Side-chain replacements in a minibinder against a DUF2147 domain

The binder covered a patch of β-strands and neighboring loops on a DUF2147 domain-containing protein from Hyphomicrobiales. The strands offered aromatic and methionine side chains among charged ones, while an adjoining loop presented mostly small polar residues.

Target sequence: MFAVAITSFATLAASQFEGAWKVQDTSGKPFQITLSADGSAKADRAGEGMTGTWKEEAGAAVIKWDTGWTTKITKEGDKYNKTAYDKGKPLDGPPSNSSEAEKVG

Starting binder, a 93-residue minibinder: SLEEIFARYSNEDLAEAAEDVLDRPPSEFPSYERGRKALAPHLRPLIRRLRAGKARLSEEEVLRKVPPADRRDARFLLETIAERAKERVRERQ

Computed backbone of the complex, before any changes:
């Protein structure tokens, strides 16, 4: 009884999005996003970093950066896509930028 | 070097590439936006002069107009412009 309540919280399944992702920003050069099991998110582009939090919502990873930006990673067919949204942009509208997303770890 | 790369392309190709890069959607990385903000006041007038054949794109001359603290970020944008110029030439072929 007690063990059932504990196992229902966090340890049952890793998200398909947990891990490291190779994506691009507007420059067209790749950078990495790391989504951790504890809900933390990090990005690193040539030593410039961002931090934030993430969760899986409606089949997508939704990442809230400390800058106010939001990034989504979604599965589209047999590929993944990254969309990024400036502060205040609706998440169901056109993104500020986008790229393919490739899981690398 | 960027000077060698810029020398390979016509003023028209460089002007179009610079305009394309300056008009891109925003990046989530502050350093990219700092580079764009640092260069735009100098590049937008230069684009007009490039098209008129009255100037050339020089990395040294453009960066000299940028505060030292912003030059690394500005140089990254110039590299992006060079890559865009190459891409535009390839698209014509």
């Amino acid at each position: 009884m007690f063990a059932v309540a504990i196992t229902s919280f966090a340890t049952l399944a890793a998200s398909q999005f947990e891990g490291a992702w190779k994506v691009q920003d507007t420059s067209g050069k790749p950078f990495q996003i790391t989504l951790s099991a504890d809900g933390s998110a990090k990005a690193d582009r040539a030593g410039e970093g961002m931090t934030g939090t993430w969760k899986e919502e409606a089949g997508a990873a939704v990442i809230k950066w400390d800058t106010g930006w939001t990034t989504k990673i979604t599965k589209e067919g047999d590929k993944y896509n990254k969309t990024a949204y400036d502060k205040g942009k609706p998440l169901d509208g056109p993104p500020s930028n986008s790229s393919e997303a490739e899981k690398v770890g | 070097s960027l000077e060698e790369i810029f020398a390979r392309y016509s003023n028209e190709d460089l002007a179009e590439a610079a305009e394309d890069v300056l008009d891109r959607p925003p990046s989530e990385f502050p350093s990219y936006e700092r580079g764009r903000k640092a260069l735009a006041p100098h590049l937008r007038p230069l684009i007009r002069r490039l098209r008129a054949g009255k100037a050339r794109l020089s990395e040294e001359e453009v960066l000299r107009k940028v505060p030292p603290a912003d030059r690394r970020d500005a140089r990254f944008l110039l590299e992006t412009i060079a890559e865009r110029a190459k891409e535009r030439v390839r698209e014509r072929q």

All structures and outcomes here were computed, and none was checked by experiment.

At the start, the binder's loop from R24 to F29 lay across this patch, hydrogen bonding to the target's D25, T26 and N97 and resting on its F31, M50 and W69. The binder's S31 and Y32 followed in the third helix, and F76 and E83 reached the target's loop from the fifth. Each new design was built from, and compared with, the best one so far, called the working design.

The first design, E28Q, was predicted to bind worse. In the binder's loop, E28 had lain against the target's M50 and W69, formed a salt bridge with K82 and hydrogen bonded to N97. Glutamine kept the packing but lost both polar links. Removing the negative charge near the target's D25 apparently did not make up for them.

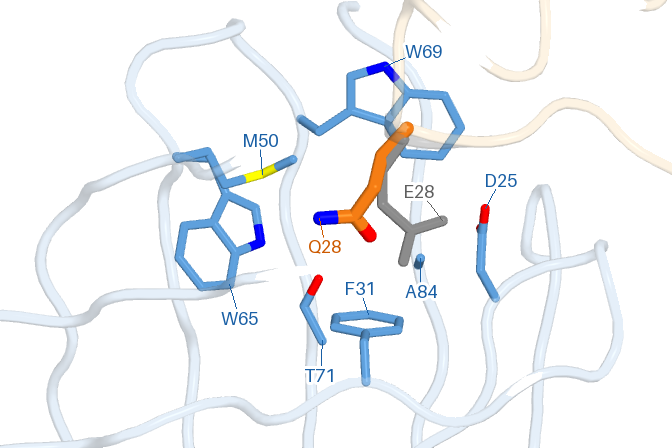
E28Q near the target's D25, M50 and W69, with the old side chain gray, the new one orange and target residues blue. Each close-up shows one of several predicted models, with close polar atoms joined by dashes; the description keeps to bonds found in a majority of the models.

S27Q, in the same loop, ranked far lower. The binder's serine had hydrogen bonded to the target's D25, whereas the glutamine design could not be placed on the target with confidence. A longer side chain may not have fitted where the small hydroxyl did.

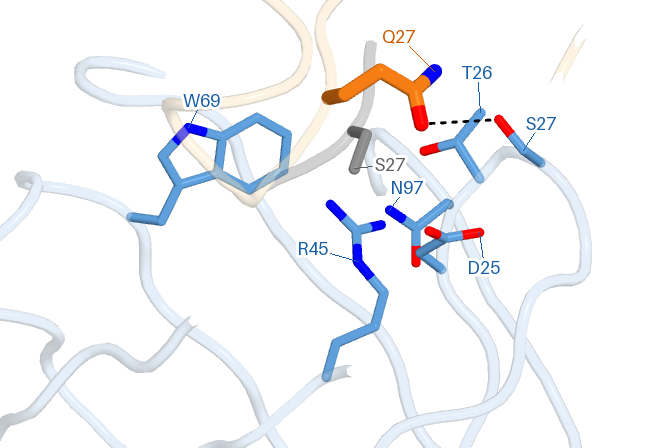
S27Q with the target's D25, T26, S27 and R45.

S31V, in the third helix, was expected to hurt badly. Serine had hydrogen bonded to the target's R45 and E48, and its backbone also bonded to E48. Valine merely leaned on E48, and the bond from the binder's S27 to the target's D25 disappeared too. A nonpolar branch probably made a poor partner for these charged residues.

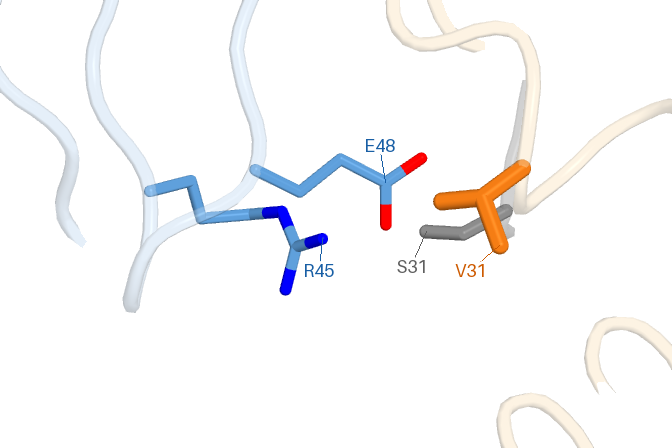
S31V beside the target's R45 and E48.

E28R was computed to be highly unfavorable, and no reliable complex emerged. Reversing the charge might have suited the target's D25, but it would also have set a long, positive side chain against the target's K82, the glutamate's salt-bridge partner.

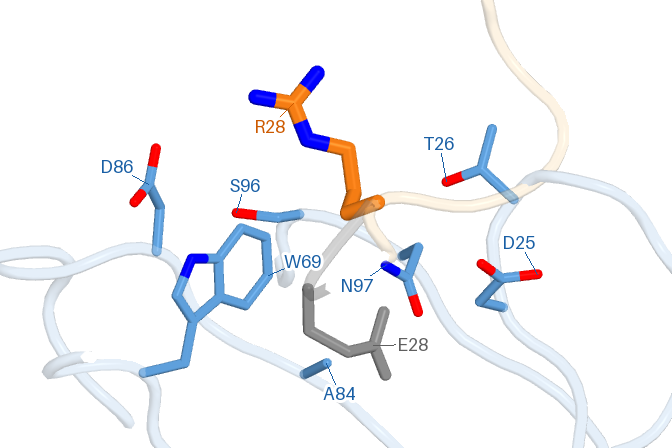
E28R laid onto the earlier design's pose, near the target's D25, W69 and N97.

F29W was predicted to diminish binding sharply. The binder's F29, at the end of the loop, had nestled among the target's D25, F31, R45, E48 and M50. With tryptophan, the binder's position became uncertain, suggesting that this hollow had no room for a double ring.

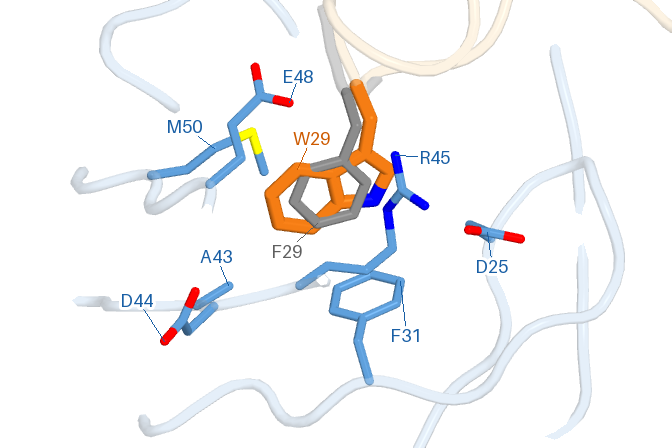
F29W among the target's D25, F31, R45, E48 and M50.

The design with S27V ranked far below the working design and had no dependable binding arrangement. Valine is only a little larger than serine, but it is branched and has no hydroxyl to offer the target's D25. Either difference could have mattered.

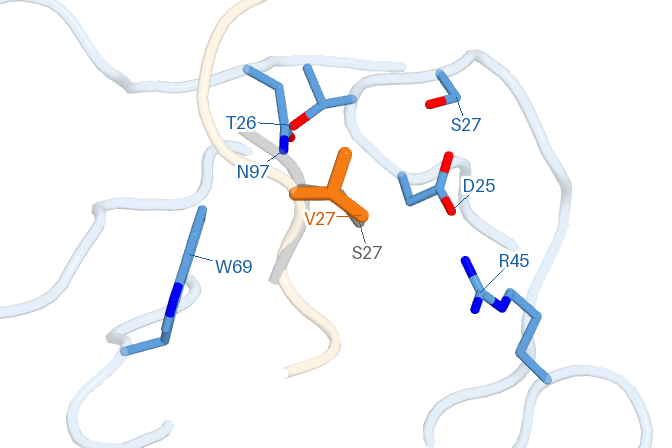
S27V near the target's D25, T26 and R45.

R36K, in the third helix, was predicted to boost binding. Arginine had only grazed the target's T26, and lysine, which kept the positive charge, made no persistent contact with the target. The binder's P25 now packed against T26, so the shorter side chain may have let the loop settle, though the contacts gave no firm explanation. This became the working design, and K36 was carried forward.

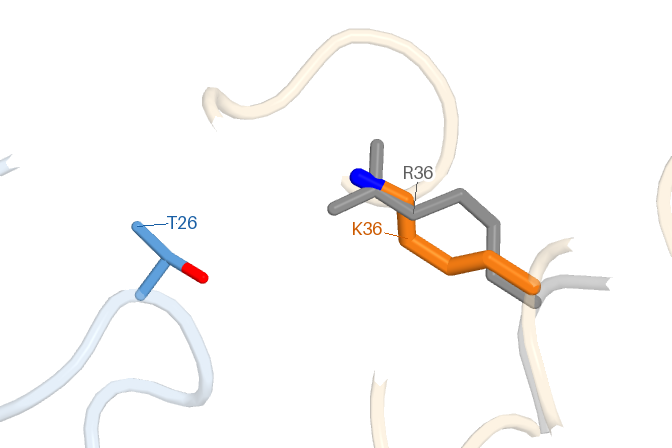
R36K beside the target's T26.

S27A was computed to be strongly unfavorable. Alanine still touched the target's D25 but could not hydrogen bond to it, and the binder's F29 lost its own contact with D25. Since alanine adds no bulk, the result suggested that the serine hydroxyl itself was important.

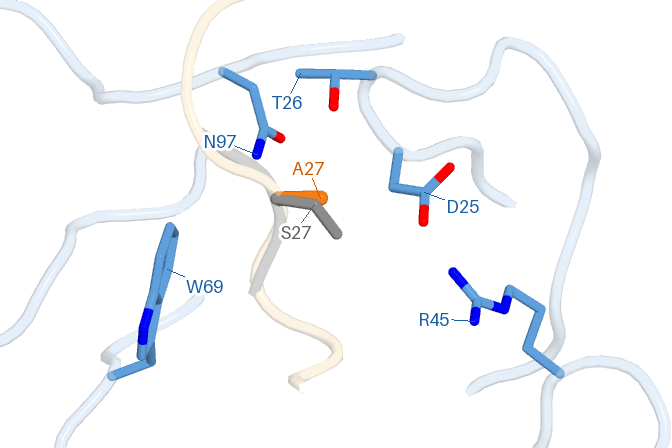
S27A with the target's D25, T26 and R45.

With Y32Q, the binder was predicted to bind worse. The tyrosine, in the third helix, had rested on the target's S27, while glutamine lay against the target's R45 instead. The binder's R24 gained contacts with the target's S27, but R24 and P25 lost their hydrogen bonds to T26, and the binder's S27 lost its bond to D25. The aromatic ring may have helped keep the two loops aligned.

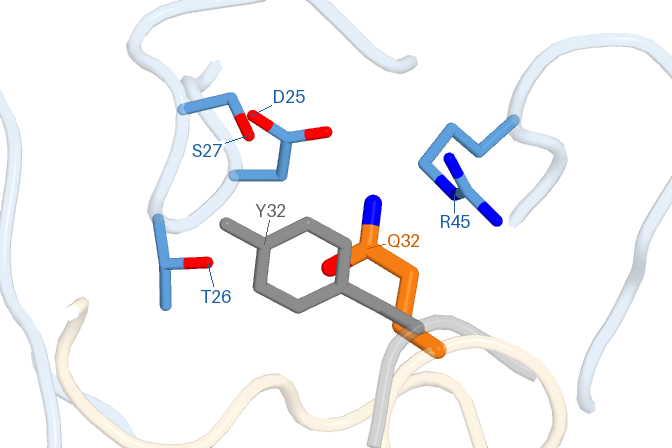
Y32Q among the target's D25, T26, S27 and R45.

E28S ranked much lower, leaving the binder without a well-defined place on the target. Serine is uncharged and was probably too short to cover the target's M50 and W69 or to reach K82 and N97 as glutamate had.

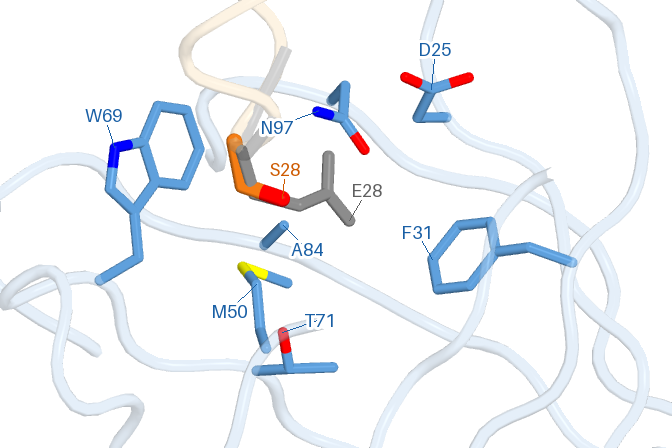
E28S laid onto the earlier design's pose, near the target's M50, W69 and N97.

F29Y was expected to hurt severely, and its complex could not be modelled with confidence. Tyrosine adds only a hydroxyl to the ring that had packed on the target's F31, M50 and their neighbors. Together with the tryptophan result, this pointed to a snug site with little tolerance for anything larger or more polar than phenylalanine.

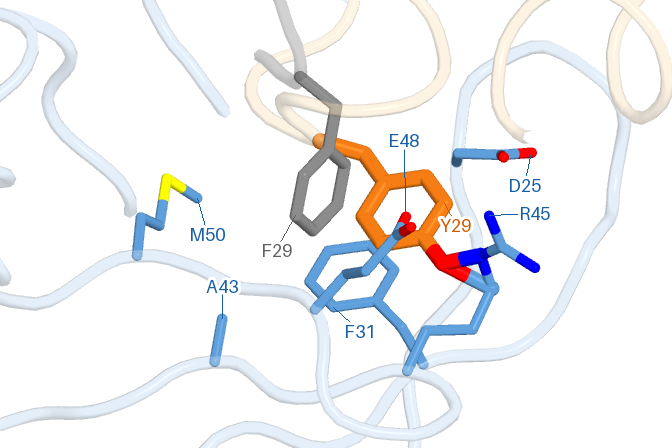
F29Y among the target's F31, R45, E48 and M50.

P30R, at the start of the third helix, was computed to be unfavorable. Proline had only brushed the target's E48, whereas arginine bonded to E48 through its backbone and packed on the target's T67. The added contacts did not explain the decline. Proline restricts the backbone and often suits the beginning of a helix, so its value may have been in holding the binder's shape.

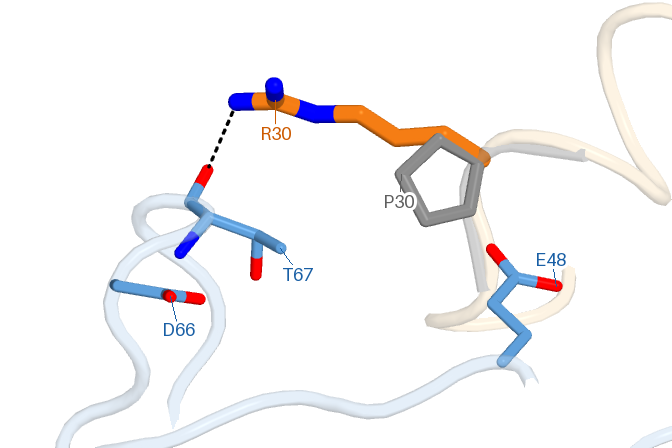
P30R near the target's E48, D66 and T67.

E28L was predicted to bind far worse, with no trustworthy placement. Leucine might have seemed a match for the target's M50 and W69, but it could not replace the polar links to K82 and N97. All the variants here suggested a need for both glutamate's reach and its charge, with the similarly shaped glutamine costing the least.

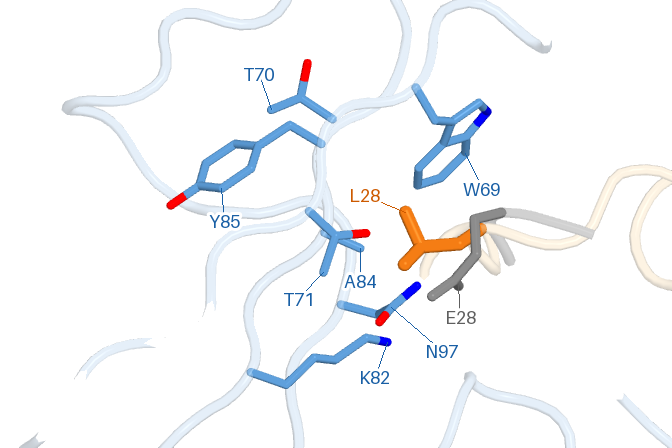
E28L laid onto the earlier design's pose, near the target's W69, K82 and N97.

E79A, in the fifth helix, ranked lower. Glutamate had made only marginal contact with the target's K29, and alanine had no lasting contact at all. Opposite charges attract even without a close salt bridge, which may account for the loss.

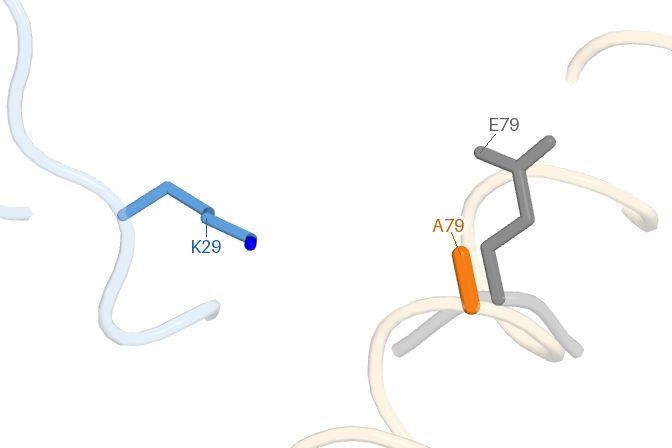
E79A beside the target's K29.

R24Q, in the binder's loop, was predicted to diminish binding. Arginine had hydrogen bonded to the backbone of the target's T26 and S27, while glutamine only packed against those residues. The binder's S27 also let go of the target's D25. Arginine's long reach and hydrogen-bond donors seemed to fasten the target's loop in a way the shorter amide could not.

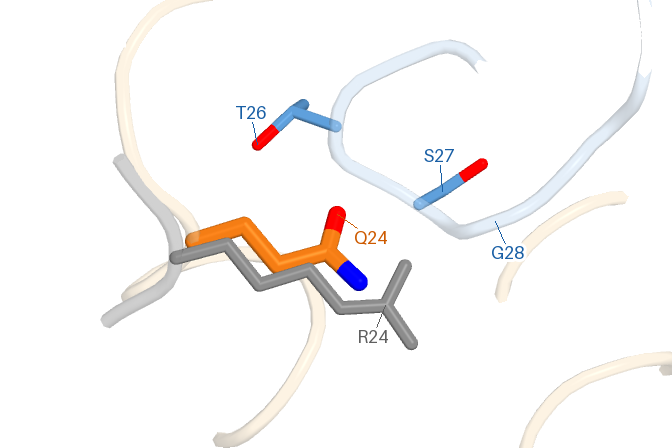
R24Q along the target's T26, S27 and G28.

Y32W was expected to help. In the working design, tyrosine had packed on the target's S27, and tryptophan covered both that residue and T26. The binder's P30 gained contact with the target's T67, while P25 stopped packing on T26. Considering the poorer result with glutamine, a broad aromatic face appeared to suit this stretch of target loop. W32 joined K36 in the working design.

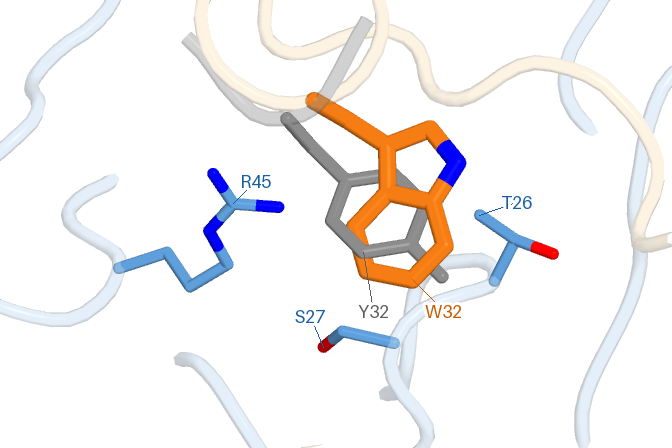
Y32W with the target's T26, S27 and R45.

H42F, farther along the third helix, left the ranking essentially unchanged. Neither histidine nor phenylalanine stayed in contact with the target, so the new ring presumably had nothing to add to the interface. The binder's P30 lost its contact with the target's T67 at no evident cost. The working design kept H42.

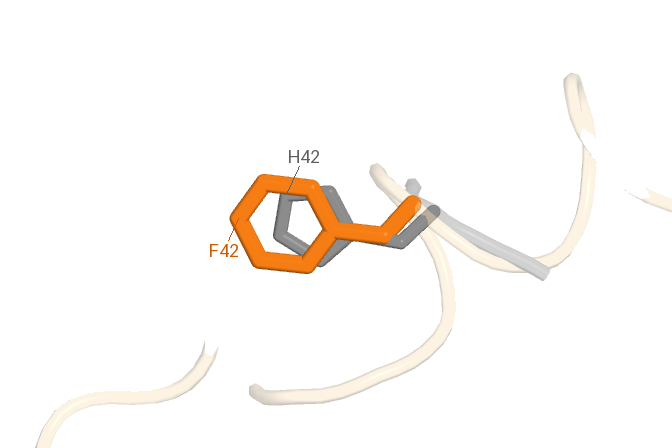
H42F, with no target residue close enough to be drawn.

S27N ranked far lower. Asparagine preserved the hydrogen bond to the target's D25 and also packed on D25 and T26. However, the binder's R24 and P25 lost their hydrogen bonds to T26, and P26 lost its bond to the target's N97. The larger side chain probably reached D25 only by displacing the loop. Across all the replacements here, the position seemed to need both a hydrogen-bond donor and a very small size.

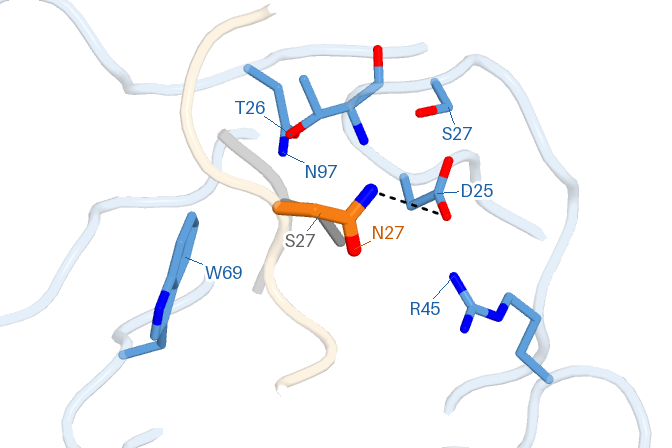
S27N among the target's D25, T26, R45 and N97.

The best design overall carried R36K and Y32W. It was predicted to bind far better than the starting binder, and its interface was modelled with confidence.

Final binder sequence: SLEEIFARYSNEDLAEAAEDVLDRPPSEFPSWERGKKALAPHLRPLIRRLRAGKARLSEEEVLRKVPPADRRDARFLLETIAERAKERVRERQ

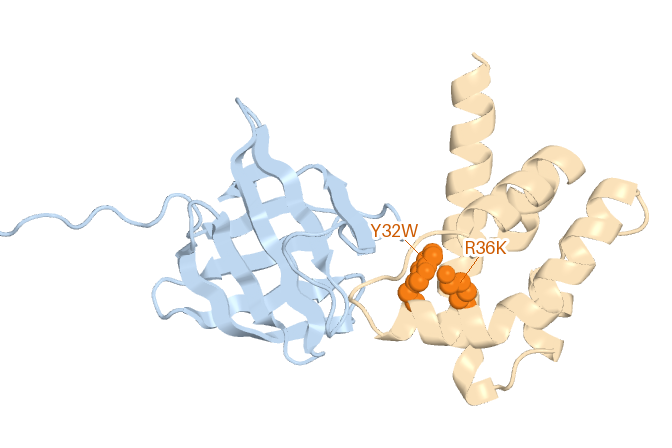
The whole final complex, with the target pale blue, the binder pale orange and the side chains that differ from the start as orange spheres.

For this target, the predictions favored keeping the binder's central loop and the start of the following helix closely fitted to the surface. That meant a small hydroxyl at S27 for the target's D25, a long acidic side chain at E28 lying over M50 and W69 to reach K82 and N97, and a plain phenyl ring at F29 against the target's F31 and M50. The binder's S31 supplied a polar partner for the target's R45 and E48, and its R24 held the backbone of the target's T26 and S27.

Around that core, the predictions preferred tryptophan at binder position 32 to cover the target's loop, lysine over arginine at 36, proline at 30, and an acid at 79 near the target's K29. They argued most strongly against enlarging the binder's S27 or F29, removing the hydroxyl from its S27 or S31, and giving up both the shape and the negative charge of E28.